Side-chain changes in a nanobody designed against a death-on-curing toxin

A serine near the end of a leucine-rich helix marks this site, offering hydrogen bonds amid an otherwise greasy patch. It belongs to the target, a bacterial death-on-curing family toxin from a type II toxin-antitoxin system. All structures and binding changes described here were predicted by computation, and none was observed experimentally.

Target sequence: MLEIANILTIHERLIHEFGGTLGLRDNELLESAISRPFQTFDSKDLYPTIEEKASAIIESIVTNHPFIDGNKRTGYTLFRLLLLSGGKDIDCSQKEKYKFVISIAERRLDYEEILKWTRGKITPAS

Starting nanobody: QVQLVESGGGMVQPGGSLRLSCAASGFTSLPYVESWVRRAPGKGPEWVSVISVLFGVTSYADSVEGRFTISRDNAKNTLYLQMNSLKPEDTALYYCARIDLDLDGRVIVYWGQGTQVTVSS

Predicted structure:
Amino acid sequence: MLEIANILTIHERLIHEFGGTLGLRDNELLESAISRPFQTFDSKDLYPTIEEKASAIIESIVTNHPFIDGNKRTGYTLFRLLLLSGGKDIDCSQKEKYKFVISIAERRLDYEEILKWTRGKITPAS
Amino acid sequence: QVQLVESGGGMVQPGGSLRLSCAASGFTSLPYVESWVRRAPGKGPEWVSVISVLFGVTSYADSVEGRFTISRDNAKNTLYLQMNSLKPEDTALYYCARIDLDLDGRVIVYWGQGTQVTVSS
């Protein structure tokens, strides 16, 4: 299982660099968001591919706001790190990245739409 | 100054085994994600295996699954690749890569210099 301390360290570094108020707003929402990608039902992964796992974590962080600030940046950073954990990355412009994350935050994209975008931008990590 | 140094490459006959090491120095924390990437003669880079300390997962390319095992020793800050049942198509320059955050909070990748693996009879 993922150690929350490592996630909090990532969040702290992002707040330090880009501003905002450090800290958790809701610890249970954070625990839920980081466990979601690895949930199983009937001994099968609910999110079997790395793309599905990454789409789940960014949706949960960005939509549910477990942190006081920096949910968008933290969510995207974890999304990218999880893709890299499966040997994948995202090929898109900064404008496309920003639009994507804002669309999640405004609830304009559901999980399946996030996954579709992810699959359309994915590339082998280099 | 941070550094990744691969070792353990060499020449081996088909069916043989090698163990690659990647020693990390100068890093102040454990890595989030580490990987082995190989470049065969005349070909582009191919990821081989990934271990993620952050997410607690390992993954393998289909071409090596069941034959290669990635692992790490956190105390020595060293990444390993155990390569068994080696085939001529495994001949390549093998690099380790470490994924971290820079001072601006961006995801960055550090690379080693590579170690050569040659599988031929």

Numbering runs sequentially along each chain, without an antibody scheme. Initially, the binder's CDR2 covered target Leu81, Leu82 and that serine, Ser85, while CDR1 and CDR3 reached target Ile10 and Arg13. Each step was compared with the parent sequence, meaning the best design up to that point.

Step 1 assessed V57H/L103K, and the variant was predicted to bind less strongly than the parent sequence. In CDR2, Val57 had rested against target Phe38 and Ser85. Histidine kept only Ser85, and binder Ser52 lost its hydrogen bond to that residue. Position 103 in CDR3 merely grazed target Glu17 either way. The contacts suggested trouble in CDR2, although neither mutation was tested alone.

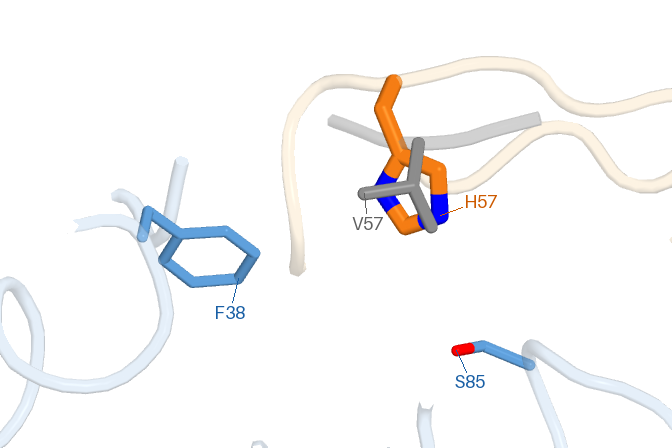
V57H beside target Phe38 and Ser85, with the old side chain gray, the new one orange and target residues blue. These views use one predicted model apiece and draw its polar contacts as dashes; the text follows the consensus of the predictions, so the two can differ.

In step 2, the binder carrying Y32K showed about the same predicted affinity as the parent sequence, which was retained. Tyr32 in CDR1 had touched target Ile10 and hydrogen-bonded to Arg13. Lysine made no lasting contact, so those interactions apparently contributed little.

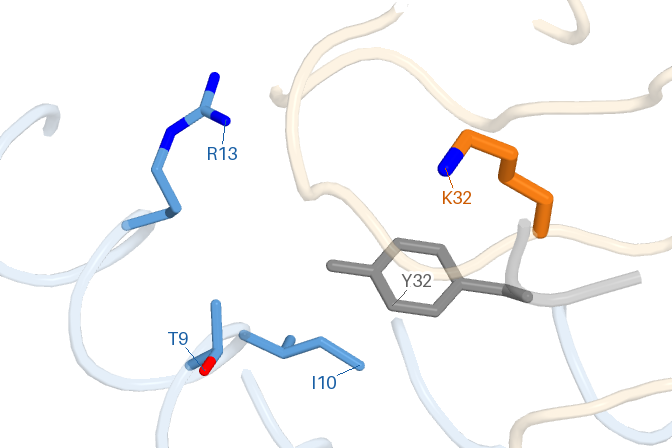
Y32K with target Thr9, Ile10 and Arg13.

The V33T mutation in step 3 decreased predicted affinity. Val33 in CDR1 had only brushed target Leu81, Leu84 and Ser85. Threonine settled against Ser85, but binder Ser52 and Ser59 lost their hydrogen bonds there. The added hydroxyl may have disturbed this polar arrangement.

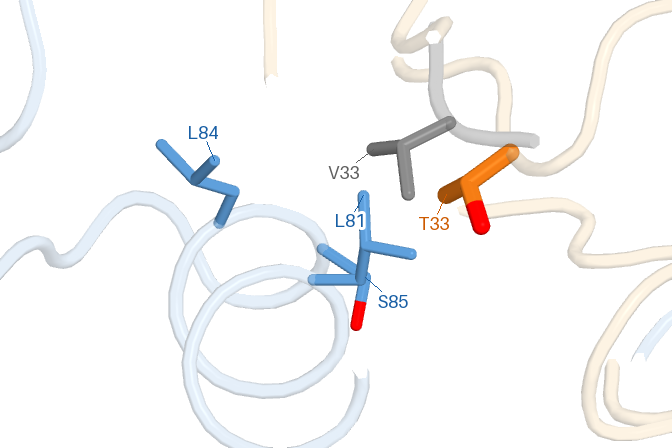
V33T with target Leu81, Leu84 and Ser85.

In step 4, R106S/V107L made for a better predicted binder and became the parent sequence. Neither residue at CDR3 position 106 held a steady target contact. Val107 had lain against target Leu84, whereas leucine reached Arg80 and Leu81. Its longer hydrophobic side chain plausibly helped, though the paired mutation could have contributed too.

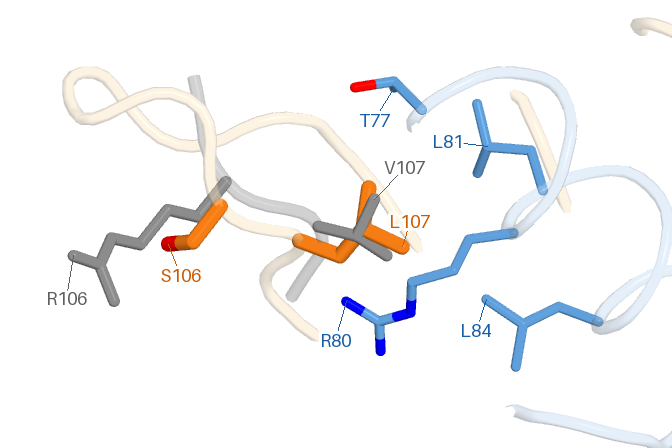
R106S/V107L with target Thr77, Arg80, Leu81 and Leu84.

Predicted binding under S59P, in step 5, was severely impaired. Ser59 in CDR2 had hydrogen-bonded to the backbone of target Ser85 and touched Gly86. The variant could not be placed reliably on the target. Proline lacks a hydroxyl and restricts the backbone, and either property might have been responsible.

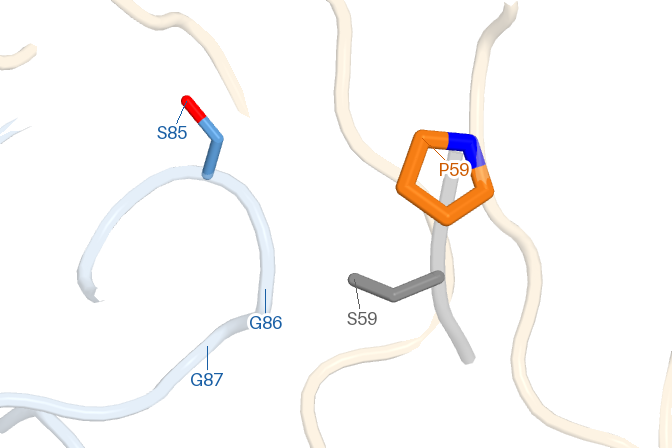
S59P with target Ser85, Gly86 and Gly87.

Step 6 assessed E34L/D104Q, which was predicted to bind far more strongly and was carried forward. Asp104 in CDR3 had sat near the similarly negative target Glu17. Neutral glutamine hydrogen-bonded to Glu17 and leaned on Phe18, probably replacing repulsion with attraction. Position 34 in CDR1 made no steady contact, but an indirect effect remained possible. Binder Ser29 also gained a hydrogen bond to target Arg13, and binder Pro31 met target Ile10 and Leu81 as the binder's Tyr32 and Leu54 gave up contacts there.

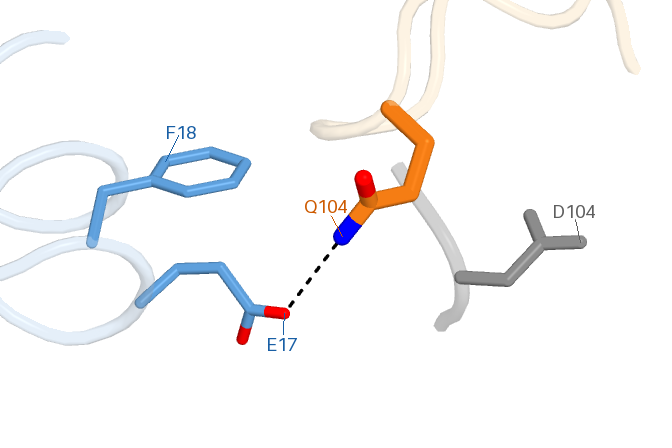
D104Q with target Glu17 and Phe18, the old binder overlaid on the new pose.

Compared with this parent sequence, the binder carrying S59Q in step 7 showed a loss of predicted affinity. Glutamine still touched target Gly86 but lacked the hydrogen bond to the Ser85 backbone. It was probably too long to put its polar group where serine's had been.

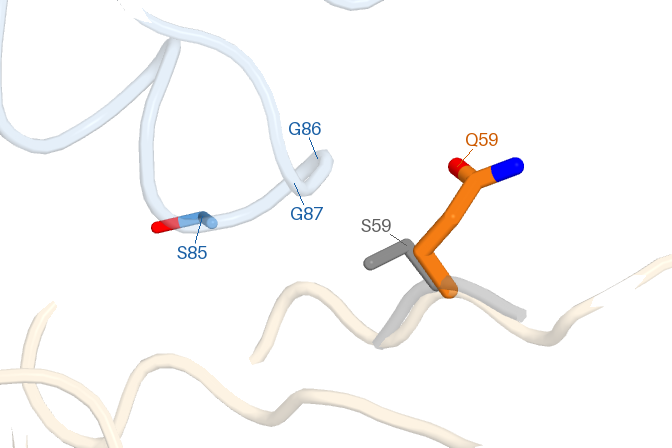
S59Q with target Ser85, Gly86 and Gly87.

In step 8, S29D/L103D sharply decreased predicted affinity. Binder Asp29 turned the hydrogen bond with target Arg13 into a salt bridge. However, binder Leu103 had by now nestled against target Arg13, Leu14 and Glu17, and aspartate only skimmed Glu17. Lost packing and a negative charge near that glutamate may have outweighed the salt bridge.

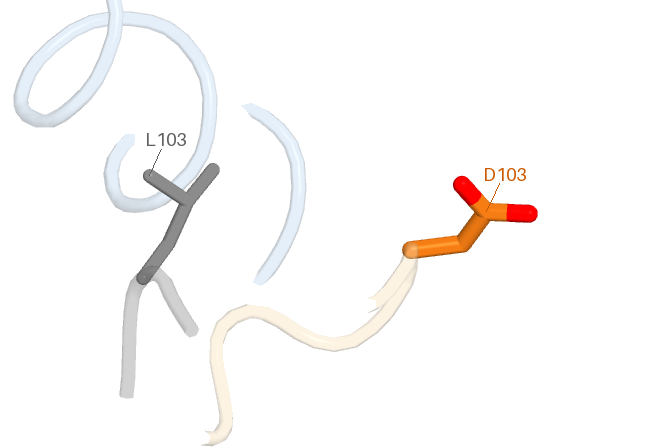
L103D, with the old binder overlaid on the new pose and no target residue near enough to draw.

In step 9, L103Q/L107W made for a much worse predicted binder. Binder Leu107, by then resting on target Leu84, gave way to a tryptophan that also reached Arg80 and Leu81 and hydrogen-bonded to Asp89. Yet binder Gln103 lost leucine's packing, and binder Pro31 left target Ile10 and Leu81. Removing Leu103 was a suspect shared with step 8, though the bulky tryptophan may also have shifted the fit.

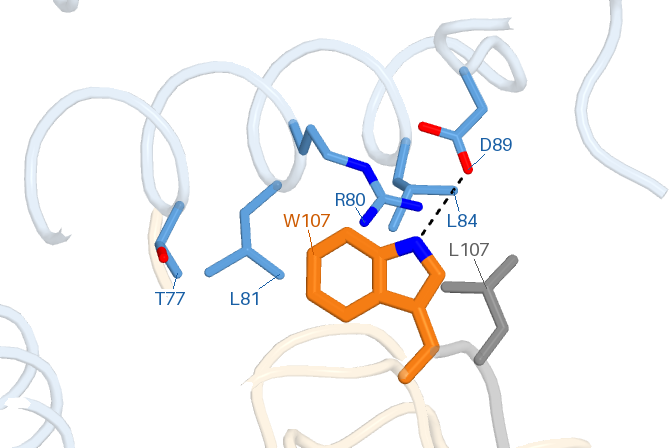
L107W with target Thr77, Arg80, Leu81, Leu84 and Asp89.

Predicted binding under P31L, in step 10, was improved, and the mutation joined the parent sequence. Pro31 in CDR1 had contacted target Ile10 and Leu81, whereas leucine spanned Ile10 and Thr77. Binder Leu54 regained target Leu81, and binder Leu30 met target Asn6. A longer, more flexible hydrophobic residue seemed to suit the space between these helices.

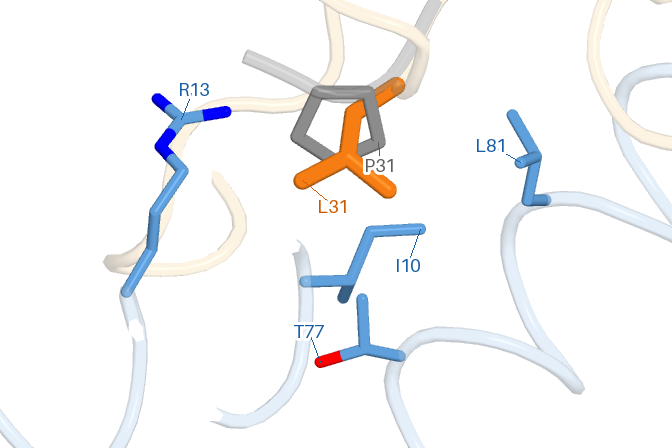
P31L with target Ile10, Arg13, Thr77 and Leu81.

Step 11 assessed Q104F, and the variant was predicted to bind about as strongly as the parent sequence, so glutamine stayed. Phenylalanine gave up the hydrogen bond to target Glu17 but lay against both Glu17 and Phe18. Packing could apparently substitute for the polar interaction.

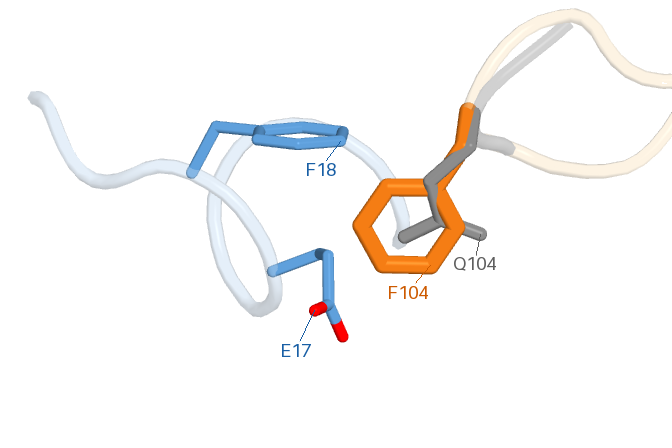
Q104F with target Glu17 and Phe18.

The binder carrying S29W in step 12 showed essentially no change in predicted affinity and was not kept. Binder Ser29 now only grazed target Arg13, as did tryptophan. Neighbouring Leu30 gained contacts with target Thr9 and Ile10 without evident benefit, and position 29 looked peripheral.

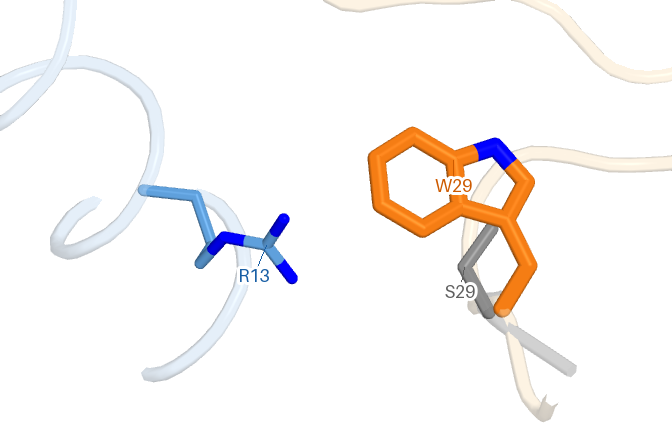
S29W with target Arg13.

The L54Q mutation in step 13 decreased predicted affinity. Leu54 in CDR2 had fitted among target Leu2, Ile7, Ile10 and Leu81, with a backbone-to-backbone hydrogen bond to Leu2. Glutamine retained only the Leu81 contact, suggesting that a polar amide was poorly matched to this hydrophobic cluster.

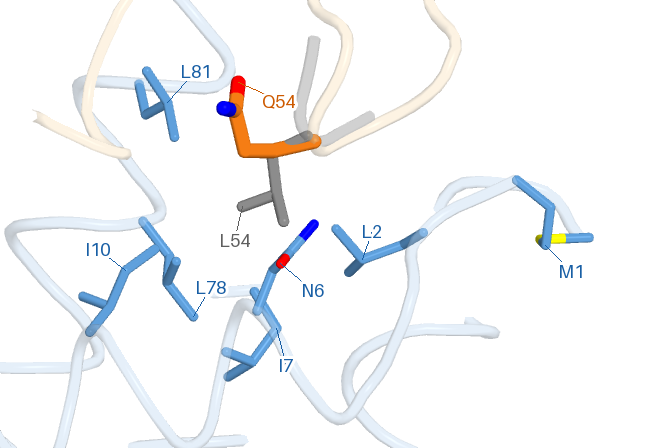
L54Q with target residues including Leu2, Ile7, Ile10 and Leu81.

In step 14, L30Q/F55I made for a far weaker binder in the prediction. Phe55 in CDR2 had been surrounded by target Leu2, Phe38, Ile57, Leu78, Leu81 and Leu82. The smaller isoleucine no longer reached Phe38, Ile57 or Leu78. Binder Gln30 lost leucine's contact with target Asn6, and binder Ser52 let go of target Ser85. An underfilled pocket was a likely cause, though the mutations were not separated.

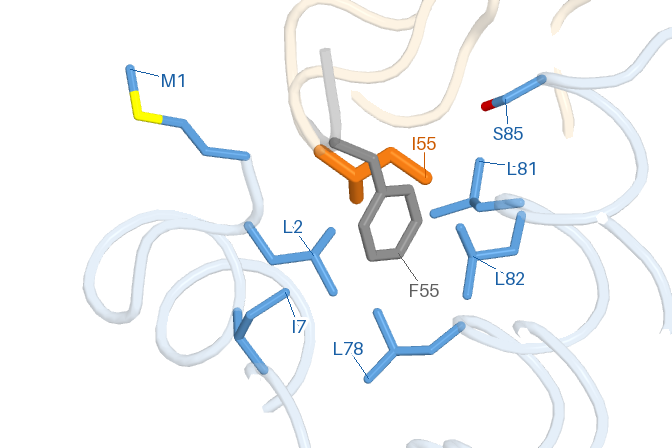
F55I with target residues including Leu2, Leu78, Leu81 and Leu82.

Predicted binding under S52T/L101S, in step 15, was greatly impaired. In CDR2, Thr52 preserved the hydrogen bond to target Ser85 and added contact with Leu81. In CDR3, Leu101 had leaned on target Arg80, which serine hardly reached. Losing that packing seemed the simpler explanation, but threonine's extra methyl group could not be cleared of blame.

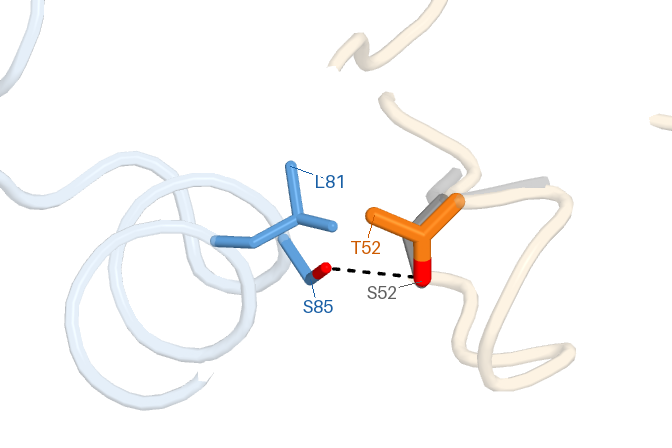
S52T with target Leu81 and Ser85.

Step 16 assessed L30H/V57T, and the variant was predicted to bind less strongly. Binder His30 added a hydrogen bond to target Asn6, while binder Thr57 stayed on target Phe38 and hydrogen-bonded to Ser85. Meanwhile, binder Ser52 lost its own bond to Ser85, and binder Leu31 left target Thr77. As in step 3, a new hydroxyl may have disrupted an existing interaction.

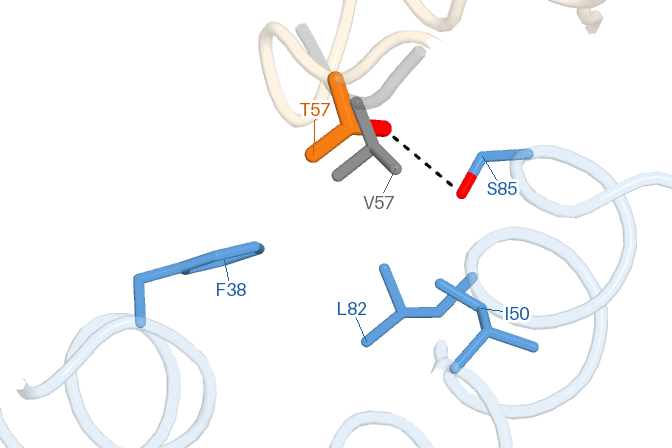
V57T with target Phe38, Ile50, Leu82 and Ser85.

Relative to the parent sequence, the binder carrying L54V/F55M in step 17 showed lower predicted affinity. Binder Val54 touched target Asn6 and Leu81 but lost Leu2, Ile7 and Ile10. Binder Met55 kept only target Leu81 and Leu82. Both replacements were hydrophobic, so size and shape probably mattered as well.

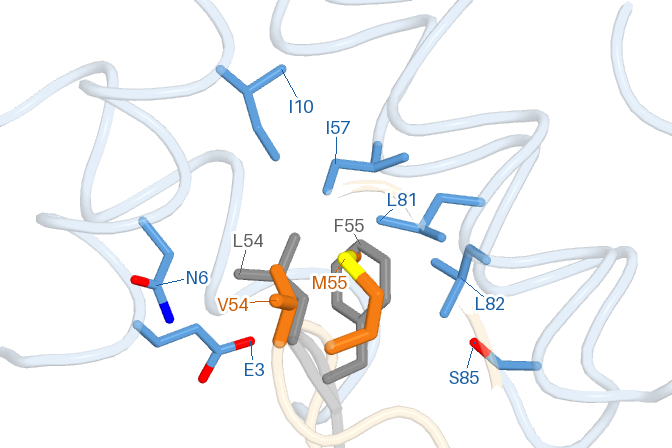
L54V/F55M with target residues including Asn6, Ile10, Ile57, Leu81 and Leu82.

In step 18, S52H/L101T decreased predicted affinity substantially. The parent sequence had binder Ser52 bonded to target Ser85 and binder Leu101 against target Arg80. The variant yielded no dependable pose, so its contacts could not explain the result. Crowding by histidine and lost leucine packing were both plausible.

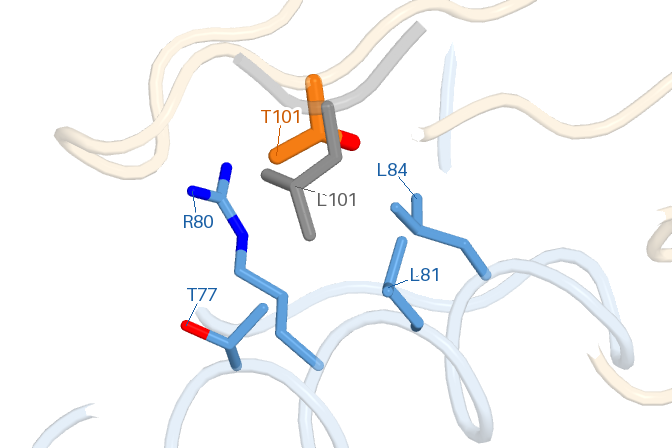
L101T with target Thr77, Arg80, Leu81 and Leu84.

The best design overall was the one from step 10, carrying P31L/E34L/D104Q/R106S/V107L. It was predicted to bind far better than the starting nanobody, with a confidently modelled interface.

Final sequence: QVQLVESGGGMVQPGGSLRLSCAASGFTSLLYVLSWVRRAPGKGPEWVSVISVLFGVTSYADSVEGRFTISRDNAKNTLYLQMNSLKPEDTALYYCARIDLDLQGSLIVYWGQGTQVTVSS

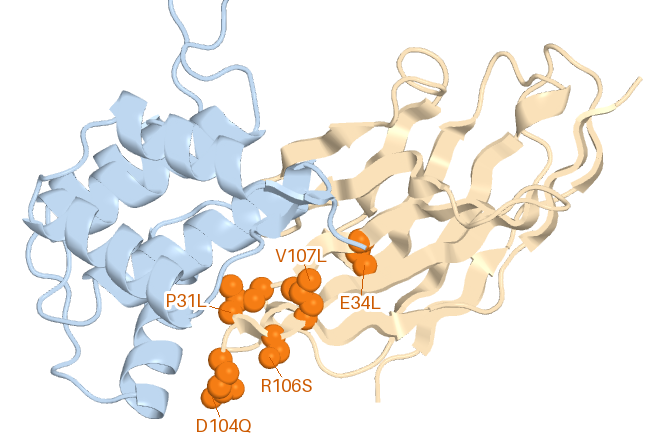
The final complex, with the target pale blue, the binder pale orange and side chains that differ from the start as orange spheres.

For this target, the predictions favored a hydrophobic CDR2 core, with binder Leu54 against target Leu2, Ile7, Ile10 and Leu81, and aromatic binder Phe55 reaching target Phe38, Ile57 and Leu78. Around target Ser85, they favored small serines at binder positions 52 and 59, flanked by nonpolar valines at 33 and 57. Leucine suited binder position 31, and also 101, 103 and 107, although the evidence for those came from paired mutations. Near target Glu17 and Phe18, neutral glutamine or phenylalanine served about equally at binder position 104.

The predictions argued against acidic side chains facing target Glu17, smaller or polar replacements in the hydrophobic core, extra hydroxyls around target Ser85, and proline or glutamine at binder position 59. Variants that gained a hydrogen bond or salt bridge still tended to fare worse when they lost these central contacts.